# Reading a minibinder's interface with sigma-24

The starting design was a 63-residue minibinder that laid its first helix along the target, RNA polymerase subunit sigma-24 from Acidobacteriota. That helix met a hydrophobic surface bordered by charged residues, while the second helix added aromatic contacts alongside. All structures and binding outcomes here were computed, not measured.

Target sequence: MGLDSIETKRREVPGPAVSFSDLSDHELIEATRDGDDAAYGEIVSRYKGQLVNYVYRMLGDYEEAVDLTQEAFVRVFLAIDRYHSEYAFSTYIYRIATNLAISEIRKRKRRKVFSLTGLFRAEEDKDEEYQPPDLRPDPEDEVVSGEMLDTIGKAINSLPDRYKAPIILREIEERSYEEIADILGLGLGTTKSRISRGRGILRQRLERYLESSGDEV

Starting binder: DKERKRQIYRKYFGFLVRIVRSSGEGTLEEAAQAVAWFMRQFGVNDEELLFDVSEELLEEARQ

Structure prediction before any mutation:
């Protein structure tokens, strides 16, 4: 009976059962620096789903969220020698993803301004402000209604830019104020203030759903 | 599974209570009722679970 306890997933010999999934982020980064690209694949596996979700909530567009998340991983890989362990790797990758998402939001605003200056028509190739065809990135759809998530998501997307990431990181990603401050490069007081103010704006945007009202139509 | 469902209910219930309370007005109990109403309007209506997460939130606030 004792021999059964020494078998690993590798079947017979309790050899080096070093699966990349057993290594810390730091160990995987060191292996990546040493040329082991498969170690970086484990980093991607650990973070891809949650980063796609986070960026999706920032942008409201699933395909762009996938693309920006992939770019974040490429930037980390190309700059792998620059990451040092002053931060958790989670904080580092989220900072990069946040900066990419903010940059994309700013690009959209510039495109929107150009569209307004060239207008007066009803145009045709409406980019119908693409709503993904229900390929939802959030497994919570199985538990709460997609309509509720869409309503909340639209309210979050309507926030002024400076409140969007703090609200998502706090309320959806459930990070501490300290982690959020580190990710965003803000002071703790500013982080708390932006979250508080963002909640107030969300309340206004969700107000009609939060009141029980028997009013007419 | 059931524990995952409870965690998701707690997450959104808590989030929405914090949103309702951002005005600074009303009691926590009133906010919890408004949020339960909101979630029910979207078909998020496992009543035992709503009660459980509401009571957890209220009990935490009494400390």
């Amino acid at each position: 009976m004792g021999l059964d306890s020494i078998e690993t997933k590798r079947r017979e010999v309790p050899g080096p059962a070093v699966s990349f999934s057993d290594l810390s982020d730091h160990e995987l980064i060191e292996a990546t620096r040493d040329g082991d690209d498969a170690a970086y694949g484990e980093i991607v596996s650990r973070y891809k789903g949650q980063l796609v979700n986070y960026v999706y909530r920032m942008l409201g567009d699933y395909e762009e969220a996938v693309d920006l998340t992939q770019e974040a991983f490429v930037r980390v890989f190309l700059a792998i020698d620059r990451y040092h362990s002053e931060y958790a790797f989670s904080t580092y990758i989220y900072r990069i993803a946040t900066n990419l998402a903010i940059s994309e939001i700013r690009k959209r605003k510039r495109r929107k301004v150009f569209s307004l200056t060239g207008l007066f028509r009803a145009e045709e190739d409406k980019d119908e402000e693409y709503q993904p065809p229900d390929l939802r990135p959030d497994p919570e759809d199985e538990v709460v209604s997609g309509e509720m998530l869409d309503t909340i998501g639209k309210a979050i997307n309507s926030l002024p830019d400076r409140y969007k990431a703090p609200i998502i990181l706090r309320e959806i990603e459930e990070r501490s104020y300290e982690e959020i401050a580190d990710i965003l490069g803000l002071g703790l007081g500013t982080t708390k203030s932006r979250i508080s103010r963002g909640r107030g704006i969300l309340r206004q945007r969700l107000e009609r759903y939060l009141e029980s009202s028997g009013d007419e139509v | 599974d059931k524990e995952r469902k409870r965690q998701i209910y707690r997450k959104y219930f808590g989030f929405l209570v914090r949103i309702v309370r951002s005005s600074g007005e009303g009691t926590l109990e009133e906010a919890a009722q408004a949020v339960a109403w909101f979630m029910r309007q979207f078909g998020v209506n496992d009543e035992e679970l709503l009660f459980d997460v509401s009571e957890e939130l209220l009990e935490e606030a009494r400390q």

Each trial made replacements in the reference, meaning the best binder so far.

## 1. V44->W

The binder's V44, in a loop after helix 2, only grazed the target's V144, S145 and M148. After V44->W, the predicted affinity was higher, and this variant became the reference.

The tryptophan rested against target V144, M148 and L149 and hydrogen-bonded to the S145 backbone. Elsewhere, binder I8 and Y9 now reached target V144, and binder L16 reached M148. The large ring probably filled space that valine had left open.

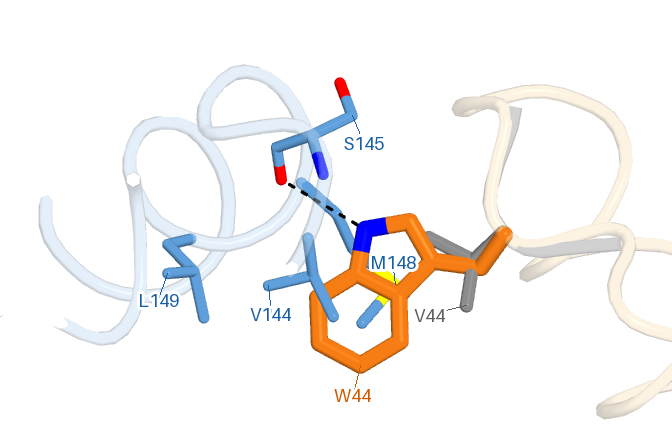
V44->W, with the old side chain gray, the new one orange, and target V144, S145, M148 and L149 blue. Throughout, dashed lines are the polar contacts of just the one model drawn; a bond that most other predictions lack is treated as absent in the text.

## 2. K2->S

Binder K2, early in helix 1, had no lasting contact with the target. The K2->S change left the modelled affinity about the same and was not kept. Serine found no partner either, which suggests that this position lay outside the interface.

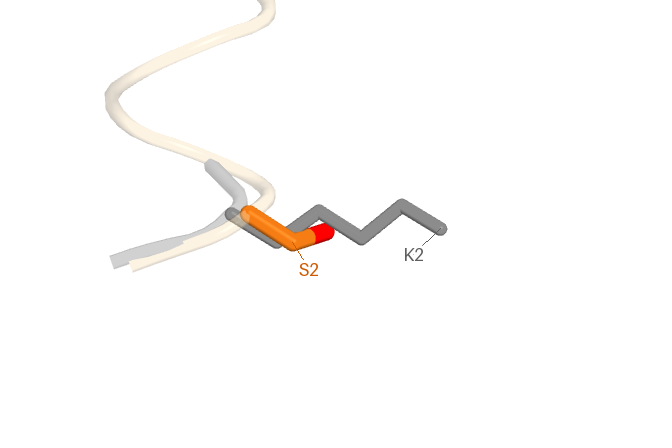
K2->S, with no target residue near enough to draw.

## 3. K11->Y/R18->P

On binder helix 1, K11 formed a salt bridge with target E140, hydrogen-bonded to the I172 backbone and touched E174, while R18 paired with target E171. Scoring K11->Y/R18->P suggested far poorer binding. No reliable bound arrangement emerged. Losing both positive charges probably hurt, and proline tends to disrupt helices, but these effects could not be separated.

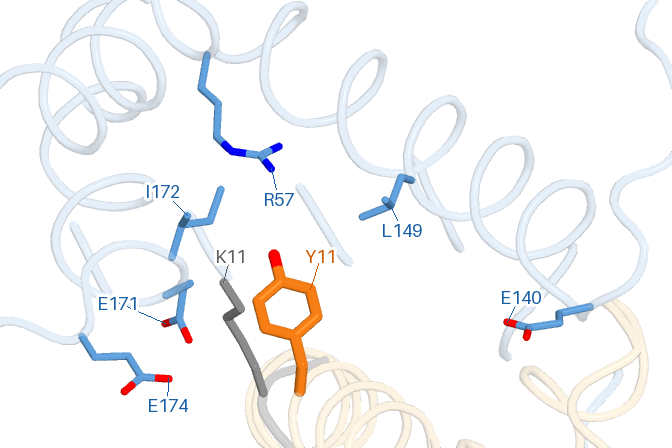
K11->Y near target E140, I172 and E174.

## 4. K11->F/W44->L

Binder K11 held target E140 and I172, and binder W44 covered V144, M148 and L149. After K11->F/W44->L, the expected affinity was much lower. The binder could not be placed with confidence. Phenylalanine cannot form a salt bridge, and leucine lacks tryptophan's breadth and ring NH, so either loss may have mattered.

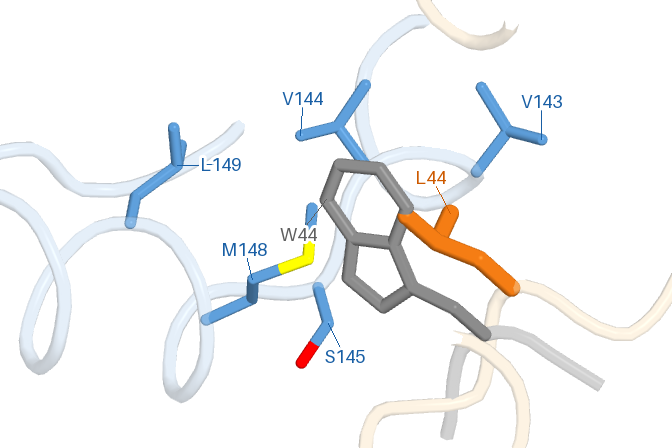
W44->L beside target V144, S145, M148 and L149.

## 5. D1->P/I19->V

At the binder's N-terminus, D1 brushed target V143, while I19 in helix 1 lay against target R199, L202 and R203. The D1->P/I19->V change increased the predicted affinity, and both replacements entered the reference.

P1 remained marginal. V19 kept its contacts with L202 and R203 but left R199, and binder F15 gained target I156. The smaller valine may have let the helix settle more snugly, although neither replacement was tested alone.

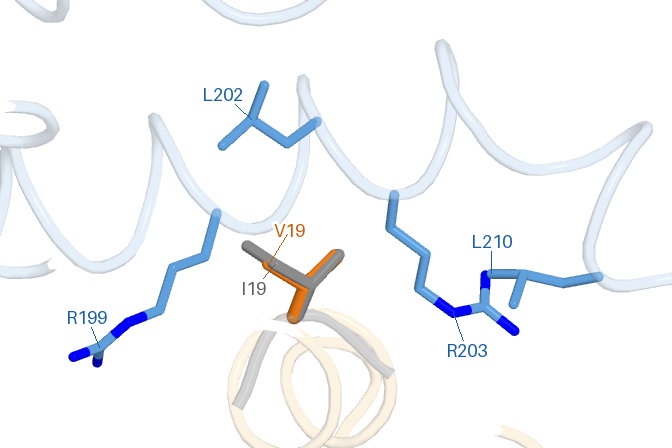
I19->V among target R199, L202, R203 and L210.

## 6. P1->W/F15->R

Binder P1 scarcely reached target V143, whereas F15, in helix 1, nestled among target I152, I156, E171, I172 and L202. Scoring P1->W/F15->R suggested much weaker binding. The model gave no trustworthy complex. Putting a charge into that largely hydrophobic pocket seems the likelier cause, though W1 may have contributed.

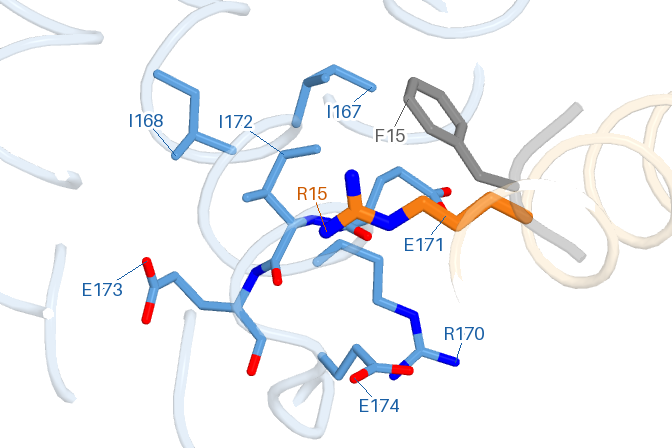
F15->R, laid onto the reference pose, near target R170, E171 and I172.

## 7. Y12->A

Binder Y12, in helix 1, hydrogen-bonded to target E140 and pressed against M148, L149, I152 and I172. After Y12->A, the computed affinity was far lower. The binder's placement became uncertain, probably because a methyl group could supply neither the ring's packing nor the hydroxyl's hydrogen bond.

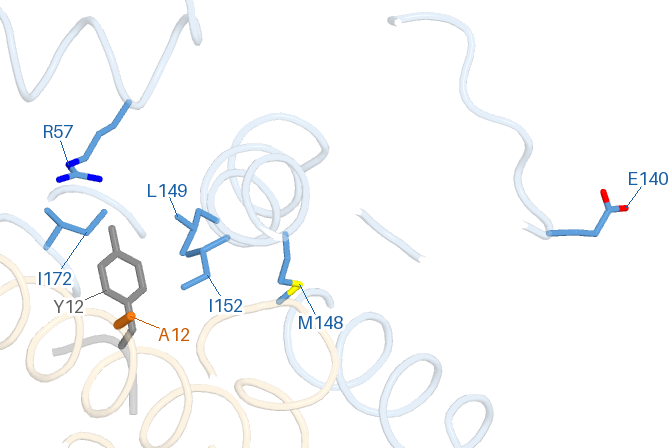
Y12->A among target R57, E140, M148, L149, I152 and I172.

## 8. R18->E

Binder R18 made a salt bridge with target E171 and lay against R199 despite their like charges. The R18->E change sharply decreased the predicted affinity. No dependable pose remained. Glutamate might have complemented R199, but turning attraction to E171 into repulsion apparently mattered more.

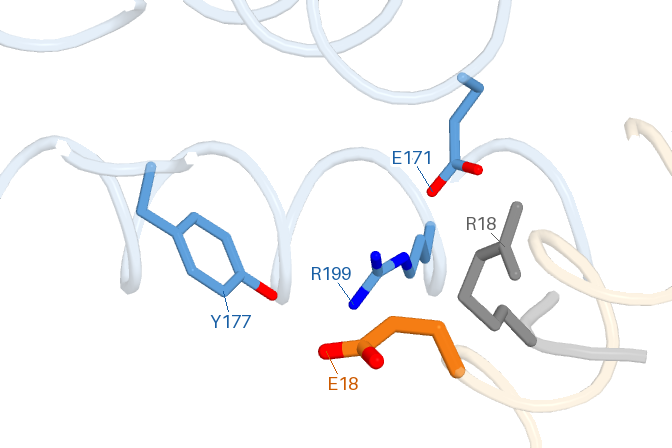
R18->E, overlaid on the reference pose, with target E171, Y177 and R199.

## 9. V19->D

Binder V19 sat against target L202 and R203. Scoring V19->D suggested far poorer binding. The new contacts could not be assigned reliably. Despite the arginines nearby, this site probably called for nonpolar packing, and burying a carboxylate there would mean stripping away tightly held water.

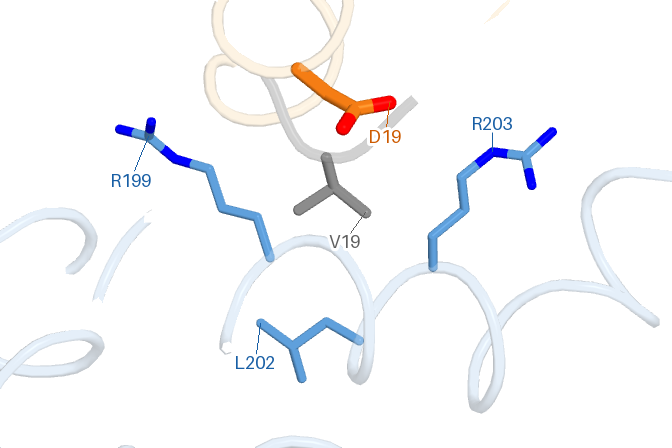
V19->D, placed on the reference pose, beside target R199, L202 and R203.

## 10. K5->L/I8->N

In binder helix 1, K5 touched target V143, and I8 touched E140, V143 and V144. After K5->L/I8->N, the modelled affinity was lower. L5 still met V143, but N8 made no steady contact, and binder L16 lost target M148. That pattern points toward the loss of isoleucine's hydrophobic surface, without isolating it.

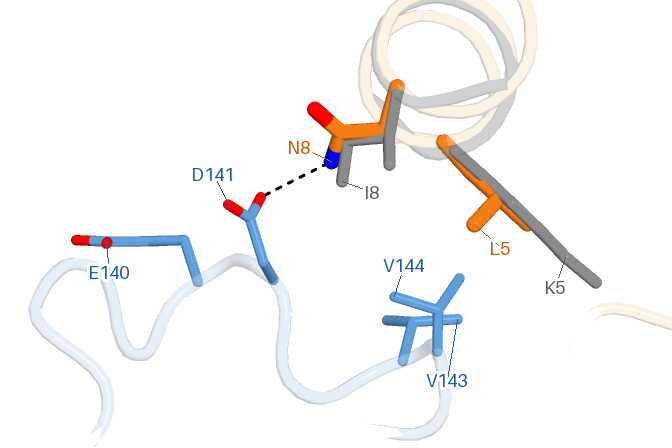
K5->L/I8->N opposite target E140, D141, V143 and V144.

## 11. Y12->I

Binder Y12 combined a hydrogen bond to target E140 with broad hydrophobic contact. The Y12->I change greatly decreased the expected affinity.

Isoleucine retained target M148, L149 and I152 but missed E140 and I172. Binder F15 also lost target I156 and I172, and binder L16 lost M148. Hydrophobicity alone seemed insufficient, and tyrosine's reach may have helped seat its neighbours.

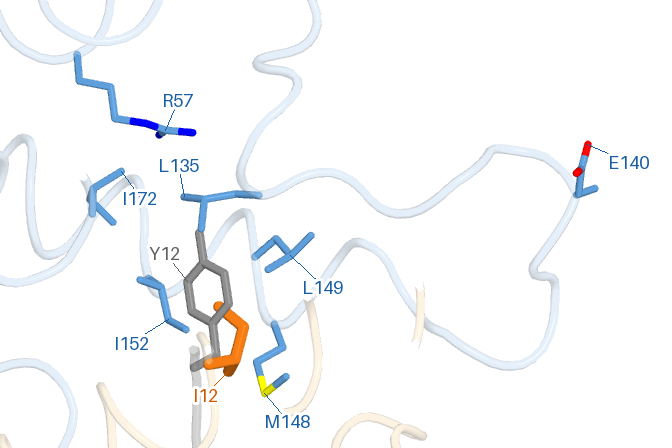
Y12->I with target E140, M148, L149, I152 and I172.

## 12. Y12->V/V20->L

Binder Y12 spanned target E140 and the patch around M148, while V20, further along helix 1, made a backbone hydrogen bond to target R203. Scoring Y12->V/V20->L suggested much poorer binding.

V12 only skimmed target M148, L149 and I152, and L20 hardly met R203 and E207. Binder F15 and L16 lost contacts too. Given the other Y12 variants, removing the ring could account for this, leaving the effect of L20 unknown.

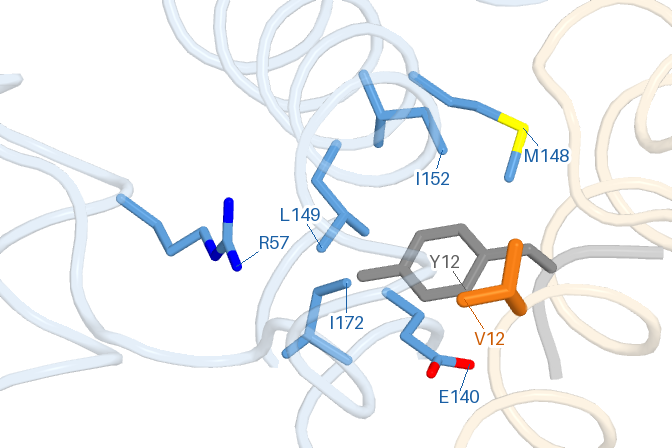
Y12->V facing target E140, M148, L149 and I152.

## 13. V19->A

Binder V19 presented its branched side chain to target L202 and R203. After V19->A, the predicted affinity was far lower. No convincing complex formed in the model. Since isoleucine and valine had both been accommodated, alanine was probably too small to fill the site.

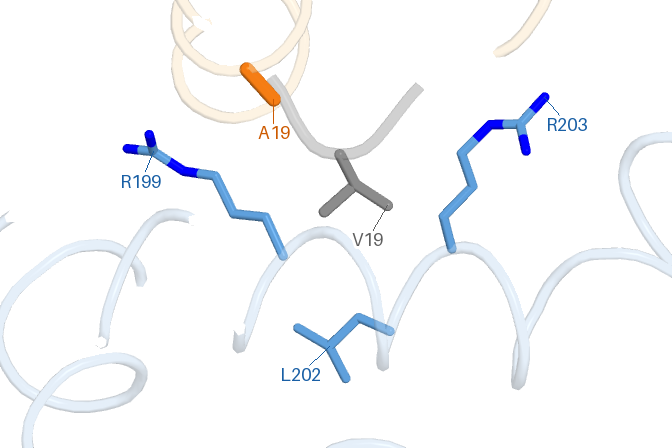
V19->A, laid onto the reference pose, with target R199, L202 and R203.

## 14. R18->W

Binder R18 paired with target E171 next to R199. The R18->W change strongly decreased the computed affinity. The bound geometry was unresolved. With a neutral residue faring badly as well as an acidic one, the salt bridge looked important, although tryptophan's bulk may also have interfered.

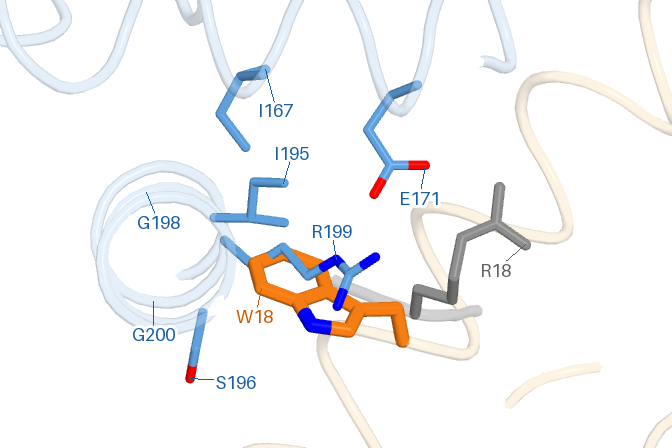
R18->W, overlaid on the reference pose, near target I167, E171, I195 and R199.

## 15. S23->D

Binder S23, at the end of helix 1, rested on target R203. Scoring S23->D suggested roughly unchanged binding, so the reference kept serine. Aspartate did form a salt bridge with R203, but the cost of displacing water may have cancelled the gain.

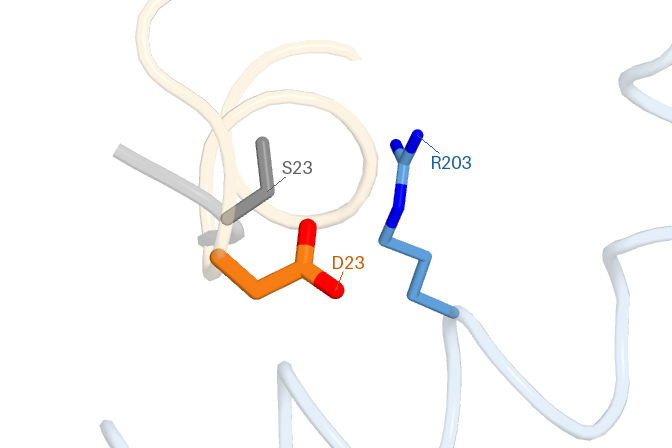
S23->D beside target R203.

## 16. F15->Y

Binder F15 occupied the pocket lined by target I152, I156, E171, I172 and L202. After F15->Y, the expected affinity was much lower. The binder no longer had a well-defined placement. Tyrosine adds only a hydroxyl, so the pocket probably lacked either room or a hydrogen-bond partner for it.

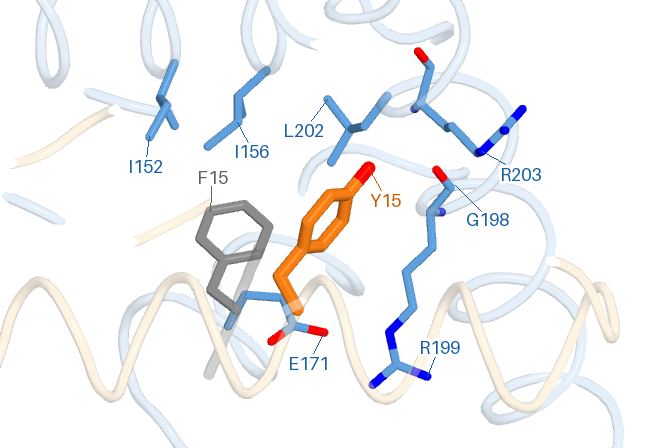
F15->Y, placed on the reference pose, among target I152, I156, E171 and L202.

## 17. Y12->H/W44->S

Binder Y12 and W44 both contacted target M148 and L149, and hydrogen-bonded to E140 and the S145 backbone, respectively. The Y12->H/W44->S change decreased the modelled affinity by a wide margin. The pose was too uncertain to interpret. Two smaller, more polar residues probably left the shared patch poorly covered, though their separate costs were unknown.

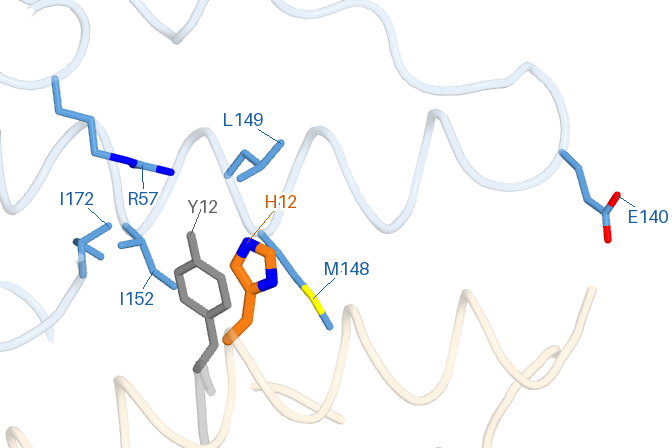
Y12->H near target R57, E140, M148 and L149.

## 18. W37->N

Binder W37, in helix 2, made only glancing contact with target S213. Scoring W37->N suggested better binding, and the variant became the reference. Asparagine had no steady target partner, so the contacts do not explain the gain.

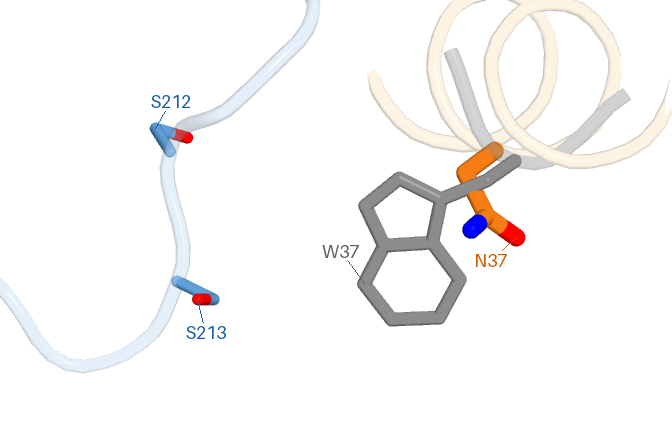
W37->N near target S212 and S213.

## The resulting design and the target's preferences

The best design overall carried D1->P/I19->V/W37->N/V44->W. It was predicted to bind far better than the start, with a confidently modelled interface.

Final binder: PKERKRQIYRKYFGFLVRVVRSSGEGTLEEAAQAVANFMRQFGWNDEELLFDVSEELLEEARQ

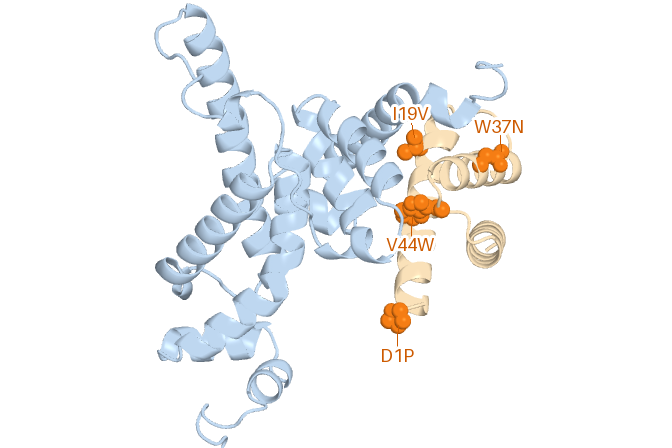
The whole final complex, with the target pale blue, the binder pale orange, and side chains that differ from the start as orange spheres.

The predictions favored a closely fitted hydrophobic core on binder helix 1. That meant tyrosine at 12, packing around target M148 and I152 while hydrogen-bonding to E140 and R57, phenylalanine at 15 in the neighbouring pocket, and a branched nonpolar residue such as valine at 19. Tryptophan at binder position 44 extended the core toward target V144, and arginine at 18 complemented target E171. Binder I8 and K11 also appeared worth keeping, though they were only changed alongside other residues. F38 and F42 supplied contacts from helix 2 but went untested.

The binder's periphery was more forgiving, accepting proline at 1, serine at 2 and aspartate at 23, and faring better with asparagine than tryptophan at 37. The predictions argued against shrinking Y12, adding polarity at 15, giving up the positive charge at 18, or making position 19 tiny or acidic.